Researcher: The minibinder covers a patch of strands and loops on the copper chaperone PCu(A)C, rich in methionine, with aromatic and charged side chains alongside.

The target sequence is: MFIRNIATYAVLGTMLAFGSAQAHGFKLGQIEIGHPYSRAMLPMAKVGGGYFKITNNGPADRLVSVTSDRAGSVELHEMKMNGAVMQMRELEAGIAIPANTTVELKPGSYHLMFINVPQPFKEGEMIKATLVFEKAGSVDVEFAVGPGAGDKGSDAHAEHGK

The starting binder is: QEEEDDEEFEEHFDIFSIIMRNLEDAFERGAENPKEFREFFREAFEEMEEIFREVKSPRFFRFFVRELKKLAKKYPDFAELIIRFLKRIRRRFQ

Backbone model:
């Protein structure tokens, strides 16, 4: 209801611009973390995935590590395909985040693996994690757990989303 | 055409890799409850079948078969289970 008042209160244009700048993100200085999410894990699974977007409006930096109380460790991975046999490669040095750019951790590029997860992630949970950047410092985020990979949750992303 | 196949493979590669890491963990540790163990494998294999249904790439199929054969070699007690799954996938892929 309150969001649906946009058409009625067009005079609040300045407030709307402010509101949309705050939607669904985490901020650390000039770094913004967008839409951290994971997928529900199978009941006995011990490994889960994590995805988000890093928008760097500042000087070059590097995501060096991630920790979470929900996992024994968290690995940073790059997908790399060379011919018939290709594995994800763990990035021990972290992920470079060039100045004034956006790096996406999404399927087919970079992603997180939550390793030795004692309680599998369930749809609807929020998974707390800490991202550590070489220069900007640390930021706490929450990964929203969506449907499992096999469920292929519909992309009914609101009418205006598509 | 190769670009479309590669893009679909890339979109599913991380999911496949996570499933494979979880299968390896399950084989190595074993389940305390045989019913839960069988249920986990059934669900994991069903997710893999769904990936195959979405990704129609000979490169992905060869990669997938190679990785599962390596897993069967590493965990011989589960080789028959893996081989039966590979036979089922081959039939559905024609």

How is binding judged?

Modeller: The structures and binding outcomes are all computer predictions, not measurements. Each variant is built on the template, the best design so far, and compared with it. Substitutions are always in the binder, and the residues they touch belong to the target.

Researcher: In helix 1, Glu10 touches target Met79 and shares a backbone hydrogen bond with Gly108, while Ile15 rests on Ala149. Does E10M/I15A tend to improve or spoil binding?

Modeller: It tends to improve predicted binding, and becomes the template. Met10 lies against Met79 and Gly108, while Ala15 only grazes Ala149. Binder Asp14 gains a hydrogen bond to His111, and binder Arg29 and Phe37 reach Met44. Methionine may suit this greasy patch better than a carboxylate, though neither substitution is isolated.

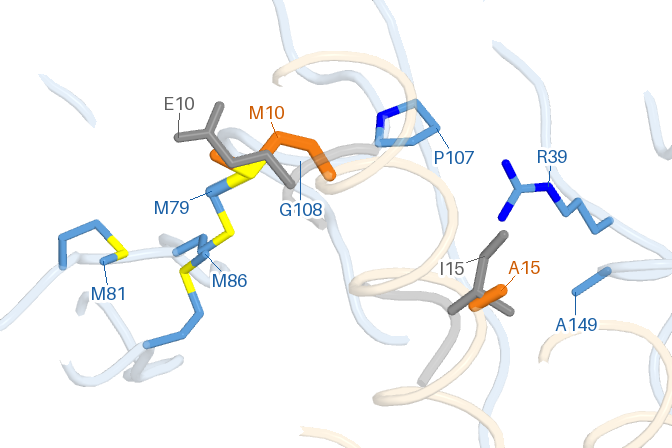
E10M/I15A near Met79, Gly108 and Ala149, with old side chains gray, new ones orange and target residues blue. Here and below, any dashes link polar atoms that lie close in one sampled model; only those that persist from model to model count as bonds in the text.

Researcher: Also in helix 1, Arg21 touches Val47 and Met113 and forms a salt bridge with Glu75. Binder Asn22 hydrogen-bonds to the backbone of Lys46 and Val47. Would R21L/N22Y disrupt binding?

Modeller: Yes, predicted binding is severely disrupted. The binder cannot be placed reliably, so its new contacts are unknown. Losing those polar anchors is a plausible cause.

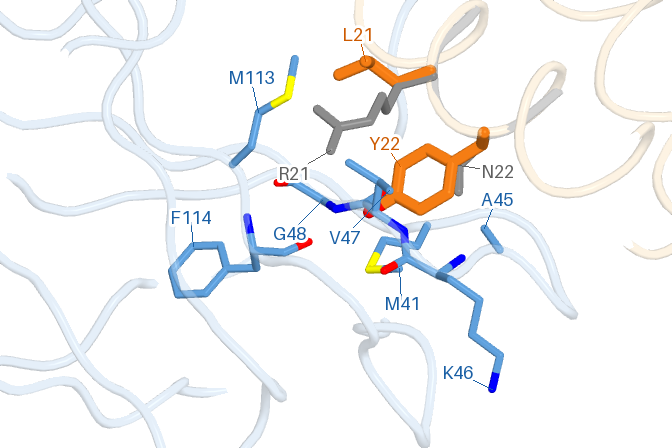
R21L/N22Y laid onto the earlier design's pose, near target Lys46, Val47 and Met113.

Researcher: Binder Ala15 grazes Ala149, and Ile19 has no steady partner. Glu54 in helix 2 brushes Lys152, and Phe63 in helix 3 rests on Met86. Any binding benefit from A15Y/I19L/E54Q/F63H?

Modeller: Yes, a predicted benefit, and all four carry forward. Tyr15 sits against Ala149, Leu19 brushes Leu42, Gln54 meets Gly153 and His63 keeps Met86. Fuller packing may help, but the credit cannot be divided.

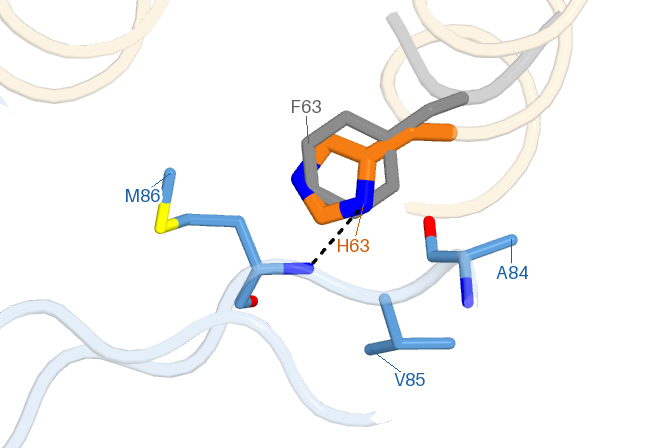
F63H beside target Ala84, Val85 and Met86.

Researcher: Asp14 in helix 1 hydrogen-bonds to Tyr51 and His111, while Glu43 in helix 2 skims Leu42 and Pro43. What happens to binding with D14T/E43S?

Modeller: Predicted binding likely stays put, and the template is unchanged. Thr14 touches Pro107 and His111 and hydrogen-bonds to the Gly108 backbone, while Ser43 meets Leu42. These contacts may offset the lost bonds.

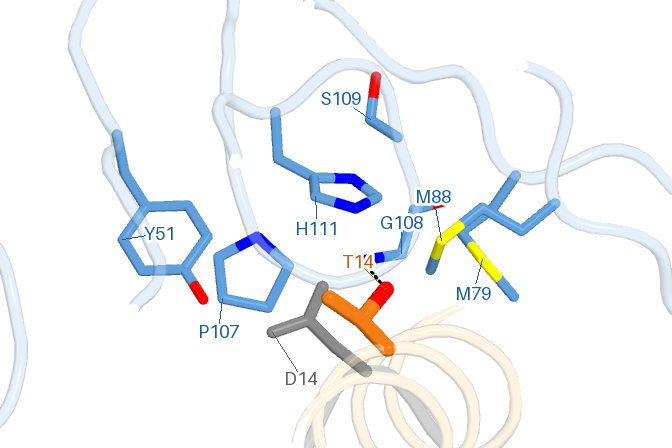
D14T among target Tyr51, Pro107, Gly108 and His111.

Researcher: Binder Leu19 and Glu43 both lightly touch Leu42. Does L19R/E43L help or spoil binding?

Modeller: It is predicted to spoil it. Leu43 rests on Pro43, but Arg19 only brushes Leu42 and Ala149, perhaps leaving a charge unpaired in nonpolar surroundings.

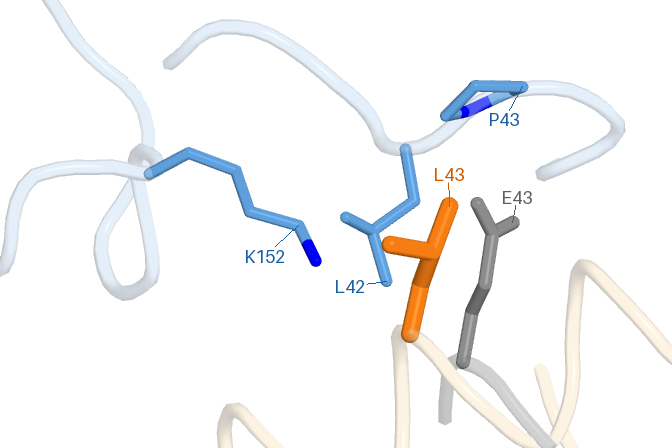
E43L near target Leu42 and Pro43.

Researcher: Glu11 in helix 1 forms a salt bridge with Arg39 and touches Pro107. Arg59 in helix 3 grazes Met81. Would E11W/R59N disrupt binding?

Modeller: No, it enhances predicted binding and becomes the template. Trp11 spreads across Tyr37, Arg39, Tyr51 and Pro107, whereas Asn59 hardly reaches Ala84. A broad ring plausibly suits these flat side chains, although the two substitutions come together.

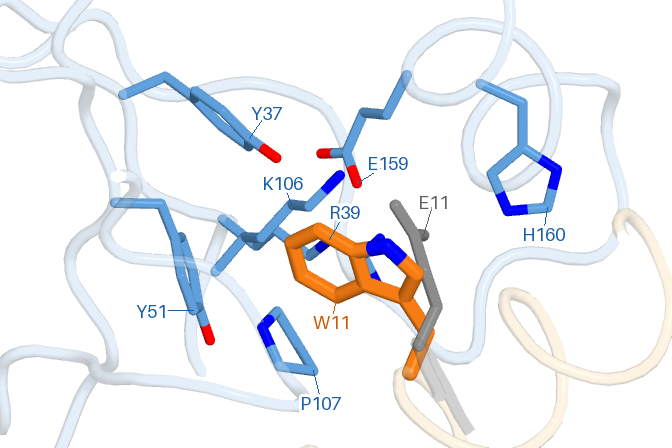
E11W among target Tyr37, Arg39, Tyr51 and Pro107.

Researcher: Binder Trp11 covers that patch, and Arg21 pairs with target Glu75. Any benefit from W11E/R21A?

Modeller: None, it is a predicted liability. Glu11 keeps only Pro107, and Ala21 scarcely reaches Val47 and Met113. The missing ring and the missing salt bridge could both contribute.

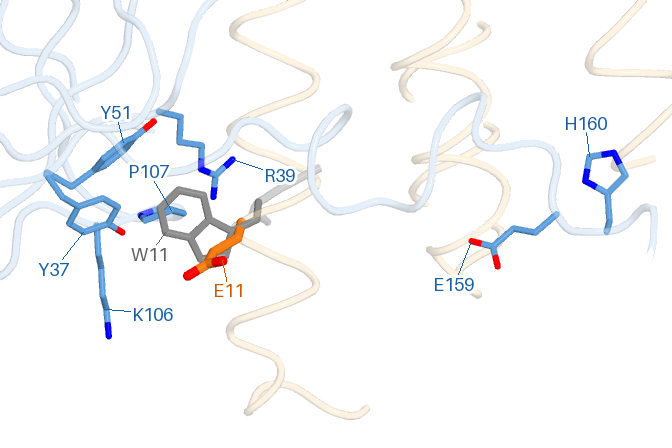
W11E near target Tyr37, Arg39 and Pro107.

Researcher: What happens with W11E/I51L, which replaces the same ring along with Ile51, a helix 2 residue lacking steady target contact?

Modeller: Predicted binding goes down sharply. Glu11 regains its salt bridge with Arg39, and Leu51 stays off the target. Charge pairing seems a poor replacement for aromatic packing, though the contacts do not explain so large a drop.

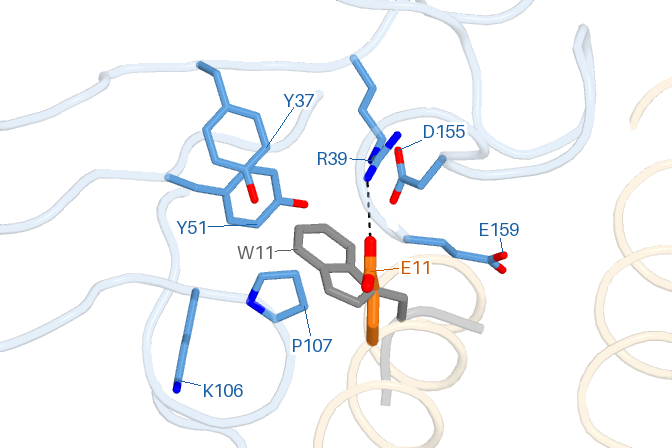
W11E with target Arg39, Tyr51, Lys106 and Pro107.

Researcher: Binder Trp11 and Asp14 both touch Tyr51, Tyr15 rests on Ala149, and Glu36 in helix 2 skims Met44. Does W11E/D14K/Y15F/E36D tend to improve or spoil binding?

Modeller: It tends to spoil it in the prediction. Glu11 hydrogen-bonds to Tyr37, Phe15 moves onto the patch tryptophan vacates, and Asp36 still skims Met44. Lys14 touches Tyr51 and His111 without hydrogen-bonding to them. Phenylalanine apparently cannot make up for the combined losses.

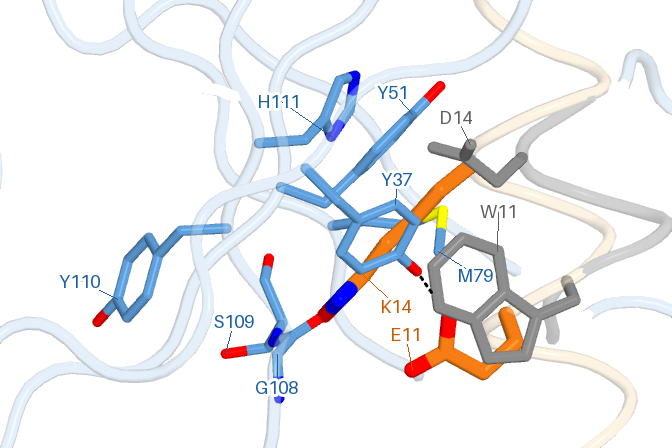
W11E/D14K near target Tyr37, Tyr51 and His111.

Researcher: Would W11N/N22L disrupt binding, given Trp11 on the target's tyrosines and Asn22 bonded to its backbone?

Modeller: Yes, modelled binding is badly disrupted, and no dependable pose emerges. Leucine's side chain cannot hydrogen-bond and asparagine has no ring, so both anchor points may be lost.

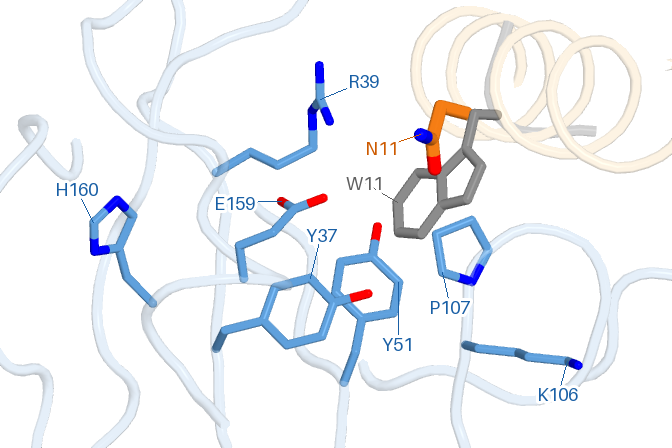
W11N beside target Tyr37, Arg39 and Tyr51.

Researcher: In helix 1, Glu7 has no steady partner, Tyr15 meets Ala149, and Ile18 lightly touches Val47, Gly49, Tyr51 and Met113. Binder Glu36 skims Met44. Any benefit from E7S/Y15M/I18T/E36I?

Modeller: None, it is a large predicted liability. Ser7 stays free, Met15 adds Arg39, Thr18 grazes Arg39 and Val47, and Ile36 rests on Met44. Binder Asp14 pairs with Arg39 but loses its His111 bond. A polar residue at position 18 may unsettle the middle of the interface.

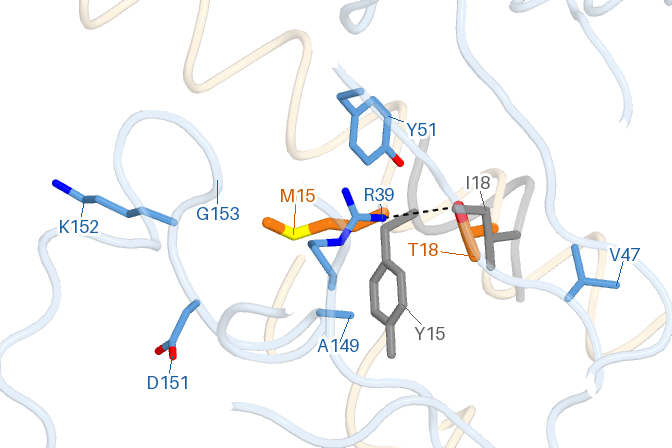
Y15M/I18T near target Arg39, Val47 and Ala149.

Researcher: Ser17 in helix 1 sits against Met88, and binder His63 now only brushes Met86. What happens with S17F/H63Y?

Modeller: Binding is expected to stay put, so neither is kept. Phe17 reaches Met88 and Met113, while Tyr63 still just brushes Met86. The contacts do not explain why the added packing brings no gain.

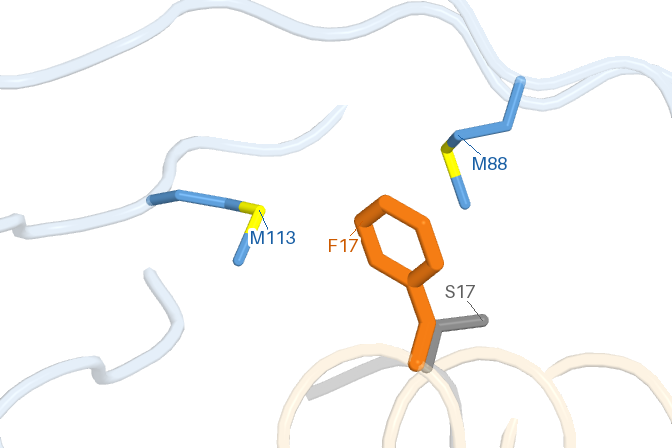
S17F beside target Met88 and Met113.

Researcher: Binder Arg21 pairs with Glu75. In helix 2, Phe40 covers Leu42, Met44 and Ala45, Glu47 meets Gly150, and Glu50 meets Lys152. Does R21S/F40W/E47Q/E50D improve or spoil binding?

Modeller: It is predicted to spoil it greatly. Ser21 keeps only Val47, Trp40 trades Ala45 for a hydrogen bond to the Pro43 backbone, Gln47 shifts to Leu42, and Asp50 loses contact. Removing the salt bridge is a possible cause, consistent with the other Arg21 replacements.

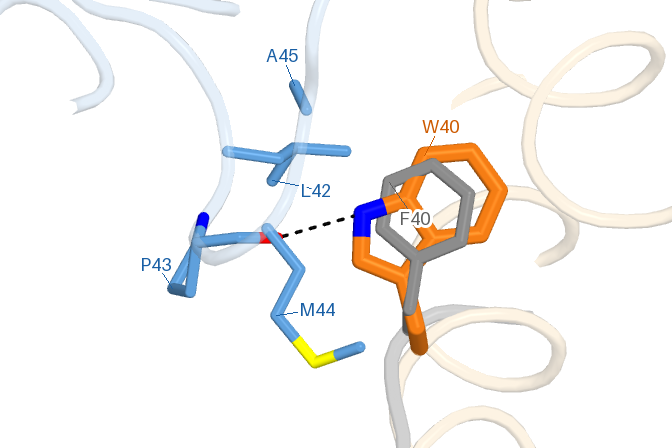
F40W near target Leu42, Pro43, Met44 and Ala45.

Researcher: Binder Asp14 bonds to Tyr51 and His111, and Asn59 grazes Ala84. Would D14A/N59R disrupt binding?

Modeller: Yes, predicted binding is disrupted. Arg59 settles against Ala84, and Ala14 retains Met79 and Pro107. Unlike threonine, alanine makes no replacement hydrogen bond, which may account for the difference.

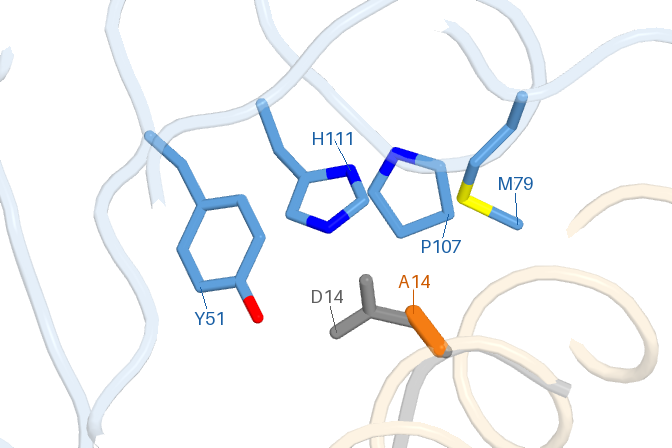
D14A among target Tyr51, Met79, Pro107 and His111.

Researcher: In helix 1, Phe13 lies on Met79, Met86 and Met88, and Arg29 bonds to the Met44 backbone near positively charged Lys46. In helix 2, Lys35 is off the target and Glu43 skims Leu42 and Pro43. Any benefit from F13M/R29N/K35E/E43A?

Modeller: No predicted benefit, no harm, and the template stands. Met13 keeps Met79 and Met86, Asn29 and Glu35 have no steady partners, and Ala43 grazes Leu42. Methionine probably preserves the greasy fit, while relief from charge repulsion may balance the lost bond.

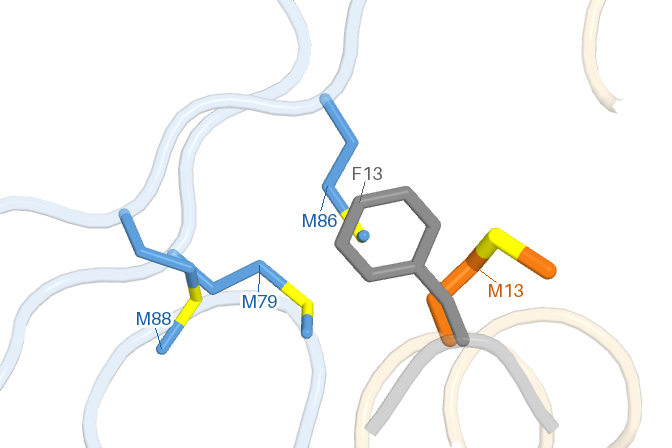
F13M against target Met79, Met86 and Met88.

Researcher: Binder Trp11 covers the tyrosine patch, and Ala44 in helix 2 brushes Leu42. What happens with W11Y/A44I?

Modeller: Computed binding likely holds level, and neither carries forward. Tyr11 touches Arg39 and Ala149, hydrogen-bonding to the latter's backbone, and Ile44 still only brushes Leu42. Another aromatic residue can apparently serve here through different contacts.

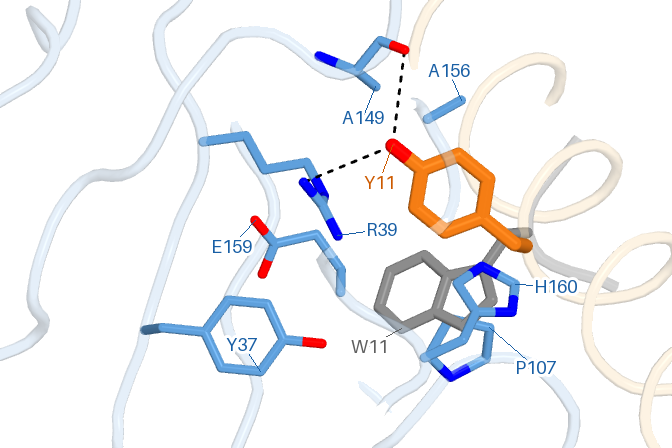
W11Y near target Tyr37, Arg39 and Ala149.

Researcher: Binder Glu7 is free, Tyr15 touches Ala149, Asp25 in helix 1 lies against Lys46, and Glu50 meets Lys152. Does E7N/Y15F/D25E/E50M tend to help or spoil binding?

Modeller: It tends to spoil predicted binding. Asn7 stays free and Phe15 adds Arg39, but Glu25 merely grazes Val47 and Ile115, and Met50 grazes Gly150. Binder Arg29 and Phe37 lose their holds on Met44. Looser contact with the target's loops may be responsible.

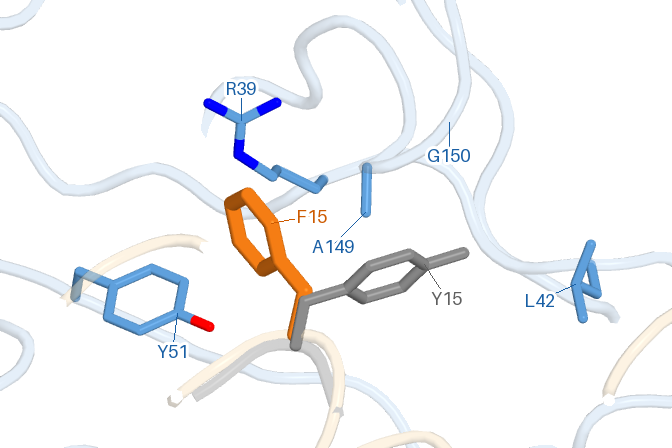
Y15F near target Arg39 and Ala149.

Researcher: With binder Tyr15 on Ala149 and Ile18 lightly touching the patch around Val47 and Met113, would Y15F/I18N disrupt binding?

Modeller: Yes, severely, according to the prediction. Phe15 keeps Ala149, Asn18 skims Tyr51 and Met113, and binder Asp14 loses its His111 bond. This echoes I18T and suggests a polar side chain fits poorly there, although both variants also replace Tyr15.

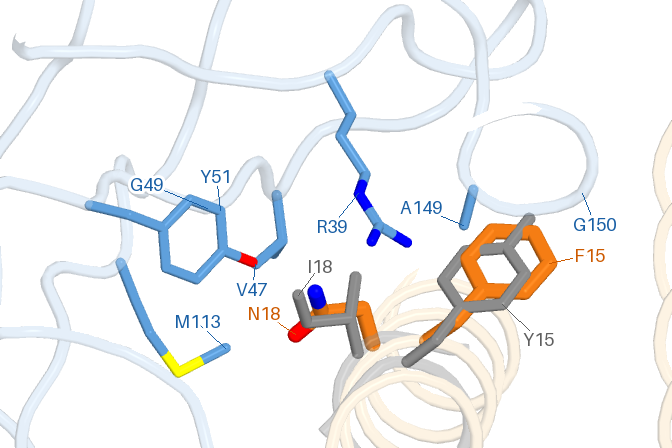
Y15F/I18N near target Tyr51, Met113 and Ala149.

Researcher: Which design is best overall?

Modeller: The template carrying E10M/E11W/I15Y/I19L/E54Q/R59N/F63H. Its predicted binding is far better than the starting binder's, and its interface is modelled with confidence.

Its sequence is: QEEEDDEEFMWHFDYFSILMRNLEDAFERGAENPKEFREFFREAFEEMEEIFRQVKSPNFFRHFVRELKKLAKKYPDFAELIIRFLKRIRRRFQ

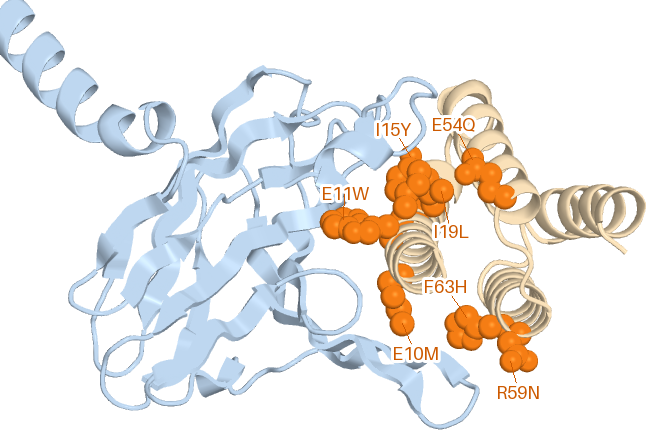
The whole final complex, with the target pale blue, the binder pale orange and side chains that differ from the start as orange spheres.

Researcher: What does this target want from a binder?

Modeller: The predictions favor an interface carried by helix 1. It offers an aromatic residue at position 11 beside target Arg39, and nonpolar side chains at 10 and 13 against the methionines. Position 14 seems to need a hydrogen bond, Arg21 pairs with target Glu75, and Asn22 bonds to the target's backbone. Tyrosine at 15 and nonpolar isoleucine at 18 look worth keeping, while binder Phe37 and Phe40 cover the Met44 loop from helix 2.

The predictions disfavor glutamate or asparagine at 11, alanine or lysine at 14, polar residues at 18, and replacing Arg21 or Asn22. Every variant combines substitutions, so each of these preferences remains an inference.